# Fitting a helical minibinder to the UPF0102 protein A2Z10_02540

The target, UPF0102 protein A2Z10_02540 from Candidatus Azambacteria (possibly one domain of it): MITQKRELGNDGEERAAQYLIAKGYSIVARNWATKFGEIDIIAKKSDGAYVFVEVKTIRSGGFIRPEENITPQKLQRFLRTVEIYLRAERVSDSTPWQIDAITITIDTGGVCDIRHWENINIF

The starting design, a minibinder of 64 residues: MTPQEKEVVDASLELMLAKLALINAGGDDPEAKRNFDSAKRNFESVMETYGFTLDDVKRIWRRQ

Predicted structure:
């Protein structure tokens, strides 16, 4: 039974993870969740900085649906989840970190564009 | 909060909102791109004028 294959959002997330690896990041965790929220990808840059990634999938020729927008409110909830992670993993207060977004554009032939948006928060 | 700190906080918020609007529009919307570029130039100008670093701005935000 292939319960994971019908969730093509997993394919977009896998492509985002591969993209980050190709850029020299290491993947620390994926789909890290609490009752307050979920982080799609947790990565580290070569210098040790943490990168917390929200992955968004866009269908070619369309817009992100409003419920899929990264709103300031969603970013705030994402930040709370990040802070829980940092505390749970006892990451030093001096360790740099940032929140990024990766947008994956998909058409009938598969992924046709990947964009990496760094530092989408100022908190 | 000093007036300088308020100015950089306001500029950083506008930059964040412009970046989110660009992302949510799919990254290619010309108006969203122009707004993002303008907000970025303004934020960088305020930072340079007062000598703030990005870490300074993050600390100011966290004091709120």
């Amino acid at each position: 039974m292939i319960t994971q294959k019908r969730e093509l959002g997993n394919d977009g997330e896998e492509r985002a993870a591969q993209y980050l690896i190709a850029k020299g990041y290491s993947i620390v965790a994926r789909n890290w969740a609490t009752k307050f929220g979920e982080i799609d990808i947790i990565a580290k840059k070569s210098d040790g900085a943490y990168v917390f990634v929200e992955v968004k999938t866009i269908r070619s020729g369309g817009f992100i649906r409003p419920e899929e927008n990264i709103t300031p409110q969603k970013l705030q909830r994402f930040l709370r989840t990040v802070e829980i992670y940092l505390r749970a993993e006892r990451v030093s207060d001096s360790t740099p970190w940032q929140i990024d977004a990766i947008t994956i554009t998909i058409d009938t032939g598969g992924v046709c564009d990947i964009r990496h948006w760094e530092n989408i928060n100022i908190f | 909060m000093t007036p300088q700190e308020k100015e950089v906080v306001d500029a950083s918020l506008e930059l964040m909102l412009a970046k989110l609007a660009l992302i949510n529009a799919g990254g290619d919307d010309p108006e969203a791109k122009r707004n993002f570029d303008s907000a970025k130039r303004n934020f960088e100008s305020v930072m340079e004028t007062y000598g703030f670093t990005l870490d300074d701005v993050k600390r100011i935000w966290r004091r709120q």

The site was largely nonpolar. On the target it included Pro72 and Leu75 in a helix, Trp117 in a strand, and Ile70, Ile120, Ile122 and Phe123 in loops. The binder laid its first helix across this surface, with Met16, Leu17, Leu20 and Ile23 among the contacts, while Lys58 and Trp61 of its third helix met target Phe123.

Every structure here, like every gain, loss or tie, is a computational estimate rather than a measurement. Each step began from the best design so far, and its edits were discarded unless stated otherwise. Residues belong to the binder unless marked as the target's.

## 1. Positions 22, 27 and 62

Tyrosine in place of Leu22, alanine in place of Gly27 and asparagine in place of Arg62 left predicted affinity greatly diminished versus the starting design. Leu22, in the first helix, had rested on target Trp117, whereas Gly27 in a loop and Arg62 in the third helix had only grazed the target. The variant could not be placed reliably, so its contacts offered no explanation.

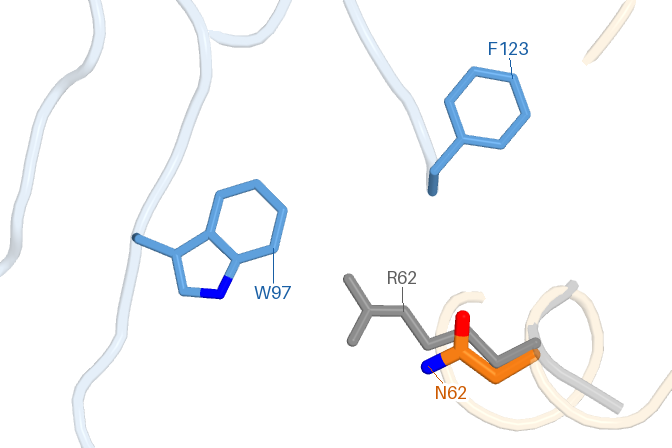
Asparagine (orange) in place of Arg62 (gray) near target Trp97 and Phe123 (blue), with the variant laid onto the earlier pose. Only one of the repeated predictions is pictured each time, with dashes for its possible hydrogen bonds; the text follows the consensus of the predictions, so the two can differ.

## 2. Positions 16 and 19

In the variant with isoleucine in place of Met16 and asparagine in place of Lys19, the modelled association was about as strong as in the starting design. Ile16 still met target Leu75 and Phe123. Nearby on the first helix, Asn19 bonded to the target backbone at Ile120 instead of Glu118 and Asn119. The binder shifted, and gains and losses in packing may have cancelled.

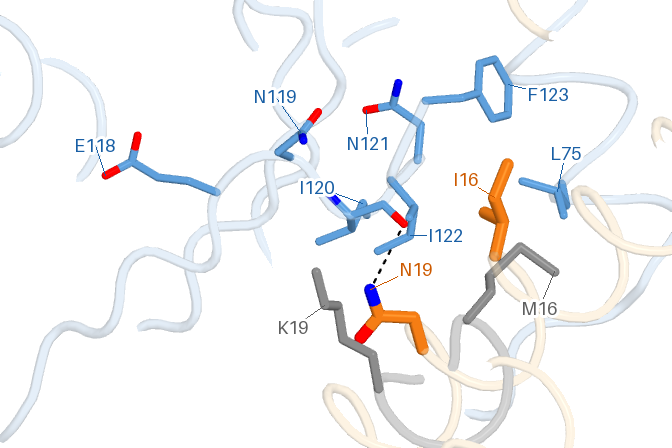
Isoleucine in place of Met16 and asparagine in place of Lys19, with target Leu75 and Glu118 through Phe123.

## 3. Positions 13, 15 and 61

With isoleucine in place of Leu13, valine in place of Leu15 and valine in place of Trp61, computed affinity moved upward. Neither leucine had made steady contact, but in a shifted pose Ile13 reached target Leu75 and Val15 reached target Ile122. Val61 kept the contact with target Phe123, and Met16 gained target Leu79.

Less bulk may have let the nonpolar surfaces settle together, although no single edit could be credited. All three were carried forward in the best design so far.

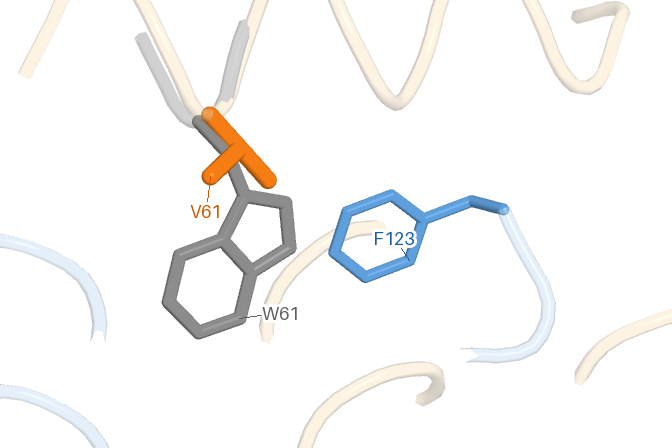
Valine in place of Trp61 beside target Phe123, with the old binder laid onto the new pose.

## 4. Positions 43, 57 and 58

Judged against the best design so far, a variant with tyrosine in place of Phe43 and asparagine in place of both Val57 and Lys58 had a far looser predicted hold. Val57 had leaned on target Phe123, and Lys58 had packed against target Trp97 and Phe123 while hydrogen bonding to their backbones.

As the binder moved, Asn57 was left with only glancing contact, Asn58 met target Ile122, and position 43, in the second helix, switched from target Ile122 to Phe123. Short polar side chains probably suited the third helix's greasy contact surface poorly.

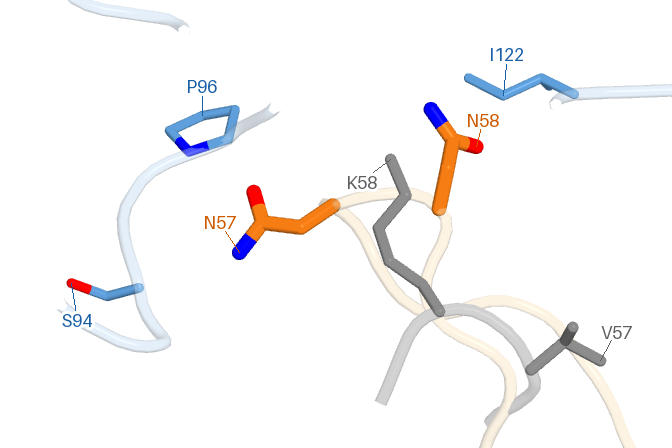
Asparagine in place of Val57 and Lys58 near target Ser94, Pro96 and Ile122, with the old binder laid onto the new pose.

## 5. Positions 17, 23 and 43

With phenylalanine in place of Leu17, asparagine in place of Ile23 and tyrosine in place of Phe43, binding was predicted to be reduced. Position 17 exchanged target Leu75 for Thr71. Asn23 stayed against target Trp117 and Tyr43 against target Ile122, but each brought a polar group to a nonpolar contact, which may have been costly.

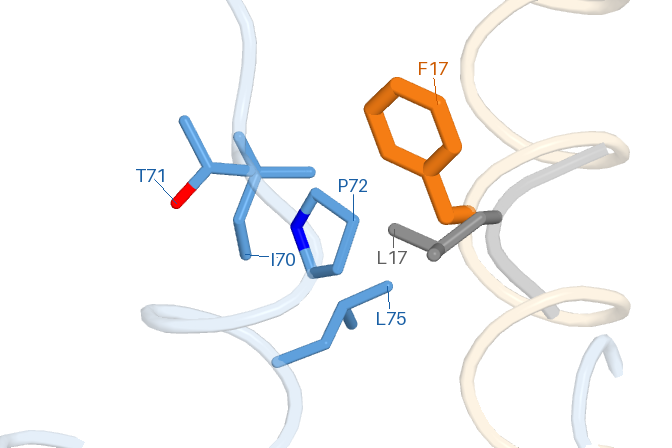
Phenylalanine in place of Leu17 among target Ile70, Thr71, Pro72 and Leu75.

## 6. Positions 12 and 58

Once the binder acquired glutamine in place of Ser12 and arginine in place of Lys58, the complex was expected to be less stable. The pose changed, and position 12 moved from target Phe123 to Ile122. Arg58 still touched target Phe123 but lacked lysine's backbone hydrogen bonds and its contact with target Trp97. The charge was conserved, so the broader tip of arginine may have fitted less well.

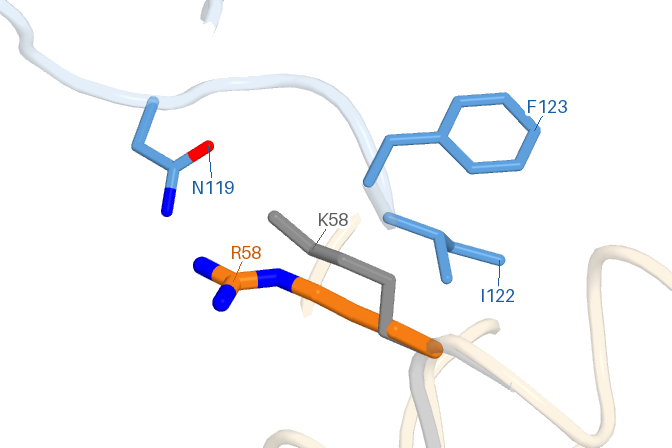
Arginine in place of Lys58 near target Asn119, Ile122 and Phe123, with the old binder laid onto the new pose.

## 7. Positions 21 and 58

Arginine in place of both Ala21 and Lys58 left computed affinity diminished versus the best design so far. Position 21, in the first helix, hardly reached the target in either form. Arg58 kept a hydrogen bond to the backbone of target Phe123 but again lost target Trp97. The repetition suggested a preference for lysine, though neither step isolated that edit.

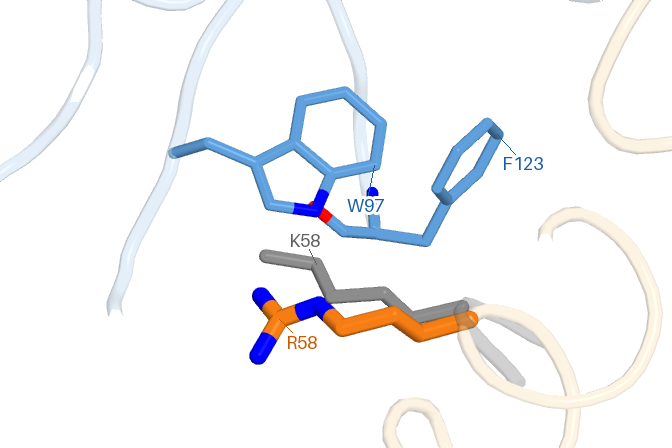
Arginine in place of Lys58 beside target Trp97 and Phe123.

## 8. Positions 13, 16 and 64

In the variant with valine in place of Ile13, glutamate in place of Met16 and arginine in place of Gln64, the modelled association was weaker. The shorter Val13 lost target Leu75, and the terminal residue lost its backbone hydrogen bond to target Arg80. In the altered pose, Glu16 bonded to the backbone of target Ile122 but gave up target Leu79 and Phe123. A carboxylate is costly to remove from water, and probably suited these surroundings less than methionine.

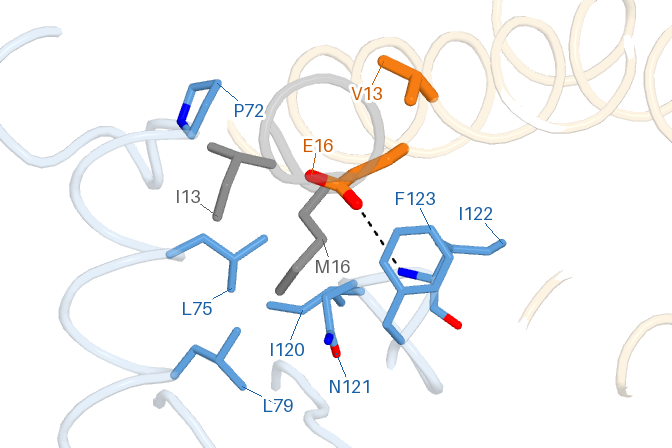
Glutamate in place of Met16 and valine in place of Ile13, with target Leu75, Leu79, Ile122 and Phe123.

## 9. Positions 12 and 21

With glutamine in place of Ser12 and arginine in place of Ala21, predicted affinity moved downward. Gln12 remained on target Phe123, and Arg21 gained a hydrogen bond to the backbone of target Ile70. However, Phe43 parted from target Ile122 and Lys58 from target Trp97. These losses at unedited positions may have outweighed the new bond.

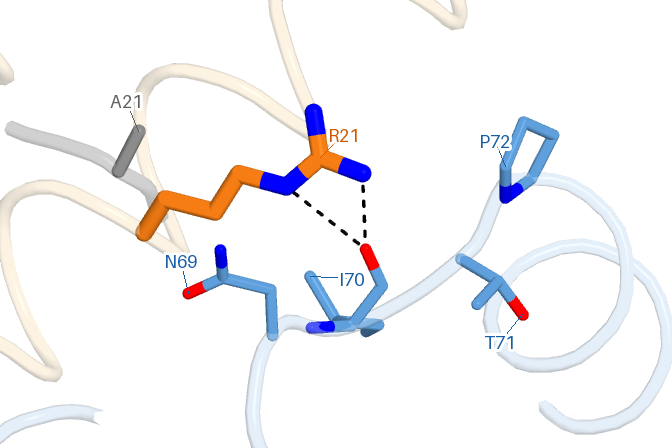
Arginine in place of Ala21 beside target Asn69 through Pro72.

## 10. Positions 12 and 61

Judged against the best design so far, the variant with asparagine in place of Ser12 and isoleucine in place of Val61 had a much looser computed hold. Asn12 left target Phe123 to bond with the backbone of target Asn121. Ile61 stayed on target Phe123, but Met16 and Val57 lost it, and Lys58 lost its hydrogen bond to target Trp97. Even modest extra bulk may have disturbed the packing around the phenylalanine.

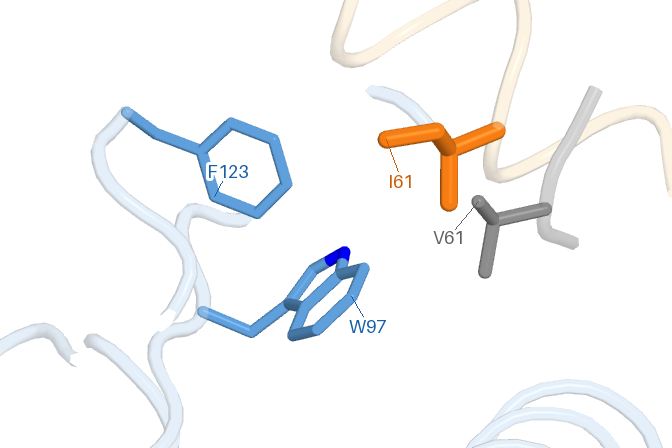
Isoleucine in place of Val61 beside target Trp97 and Phe123.

## 11. Positions 23 and 57

With lysine in place of Ile23 and threonine in place of Val57, binding was predicted to be sharply reduced. Ile23 had lain against target Trp117 and Val57 against target Phe123. No dependable pose emerged for the variant, so a penalty for making these aromatic contacts more polar remained a conjecture.

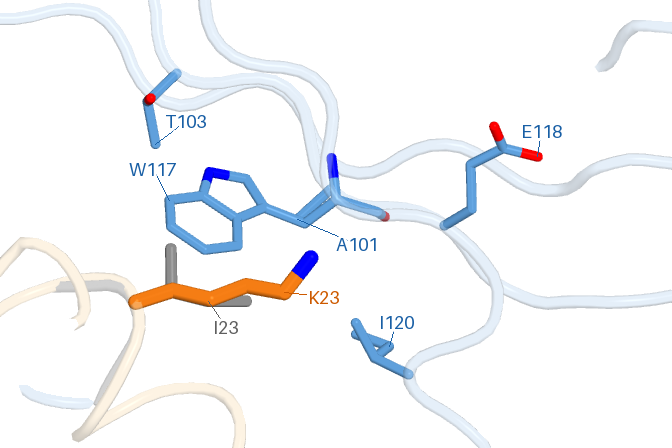
Lysine in place of Ile23 near target Ala101, Thr103 and Trp117, with the variant laid onto the earlier pose.

## 12. Positions 23 and 58

Given valine in place of Ile23 and proline in place of Lys58, the complex was expected to be far less stable. Val23 preserved the contact with target Trp117. Pro58 touched target Phe123 but lost target Trp97 and lysine's hydrogen bonds, while Leu54 came away from target Phe123. Proline lacks a backbone amide hydrogen and may also have distorted the third helix.

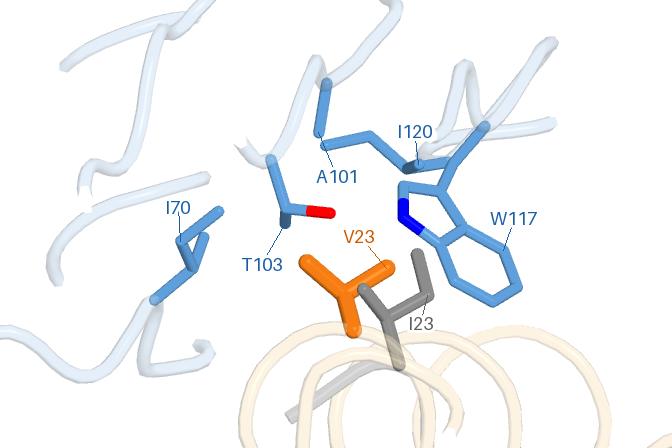
Valine in place of Ile23 near target Ile70, Trp117 and Ile120.

## 13. Positions 26 and 61

Glutamine in place of Gly26 and tyrosine in place of Val61 left predicted affinity diminished. In the loop, Gln26 retained the backbone hydrogen bond to target Arg115 and added contact with target Ile58. Tyr61 still met target Phe123, but the binder shifted, taking Met16 off target Leu79 and Leu17 off target Ile70. This partly reversed step 3, suggesting that a large ring at position 61 favored the earlier seating.

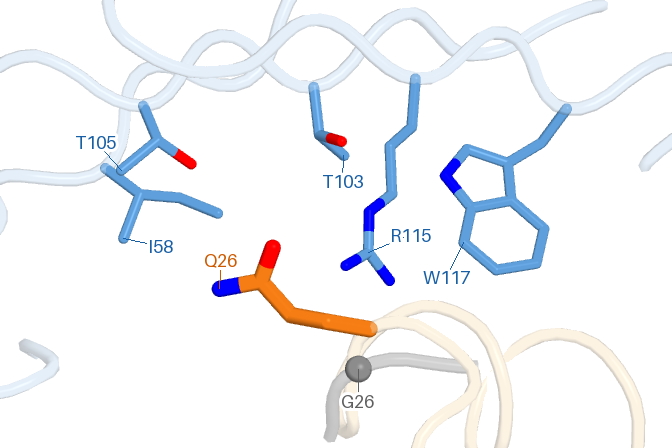
Glutamine in place of Gly26 near target Ile58, Arg115 and Trp117.

## 14. Positions 63 and 64

In the variant with proline in place of Arg63 and glutamate in place of Gln64, the modelled association was far weaker. Glu64 traded a backbone hydrogen bond to target Arg80 for a salt bridge with target Arg87. Position 63 had little contact before or after, yet Lys58 lost its hydrogen bonds and its packing against target Trp97. Proline may have unsettled the end of the third helix.

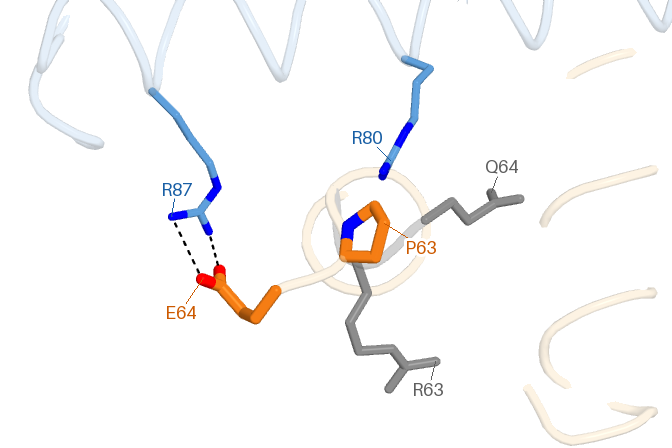
Proline in place of Arg63 and glutamate in place of Gln64 near target Arg80 and Arg87, with the old binder laid onto the new pose.

## 15. Positions 24 and 64

With aspartate in place of Asn24 and leucine in place of Gln64, computed affinity rose. Asn24, in the first helix, had touched target Ile64 and hydrogen bonded to target Asn69; Asp24 instead formed a salt bridge with target Lys56. The binder's Leu64 replaced a backbone hydrogen bond with packing against target Leu79 and Arg80, and Val61 gained target Trp97.

Charge pairing, added nonpolar contact or both could account for the gain. Both edits were carried forward.

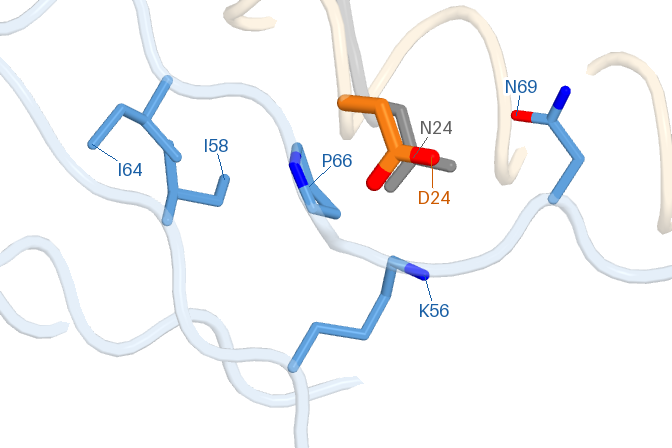
Aspartate in place of Asn24 near target Lys56, Ile64 and Asn69.

## 16. Positions 43 and 62

Judged against the best design so far, a variant with leucine in place of both Phe43 and Arg62 had a looser predicted hold. Leu43 no longer reached target Ile122. Arg62 had packed against target Leu86, bonded to the backbone of target Val91 and formed a salt bridge with target Asp93. Leu62 instead touched target Val82, Glu83 and Trp97, while Ile13 lost much of its packing. The new contacts apparently did not repay these losses.

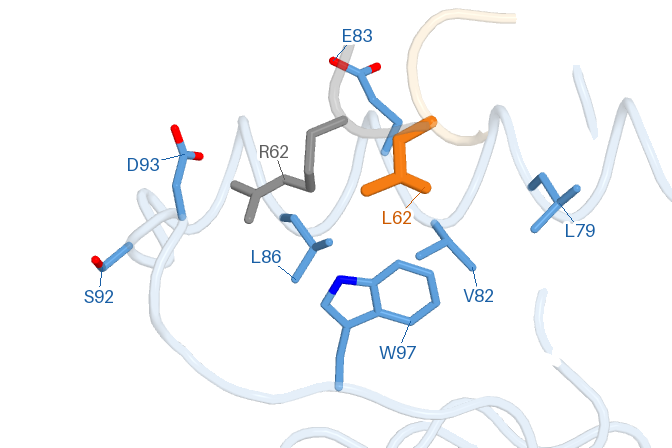
Leucine in place of Arg62 among target Val82, Glu83, Leu86, Asp93 and Trp97.

## What the target wants from a binder

The best design overall came from step 15 and included the edits of step 3. It was predicted to bind far better than the start, with a confidently modelled interface.

Its sequence: MTPQEKEVVDASIEVMLAKLALIDAGGDDPEAKRNFDSAKRNFESVMETYGFTLDDVKRIVRRL

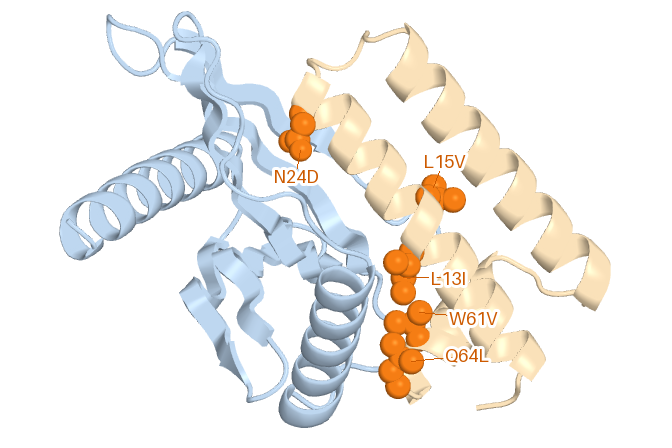
The final complex, with the target pale blue, the binder pale orange and side chains that differ from the start as orange spheres.

The predictions favored an aliphatic face on the first helix: Ile13, Met16, Leu17 and Leu20 around target Leu75, Val15 on target Ile122, and Ile23 on target Trp117. They also favored Phe43 against target Ile122, Leu64 against target Leu79, and a small Ser12 joining Leu54, Val57 and a compact Val61 around target Phe123. The preferred charges had definite partners: Asp24 with target Lys56, Arg62 with target Asp93, and Lys58 with the backbone of target Trp97 and Phe123.

Because edits came in groups, these individual preferences remained inferences. Taken together, the predictions argued against polar side chains at positions 16, 23 and 57, extra bulk at 12 and 61, proline in the third helix, and changes that drew Lys58 away from target Trp97.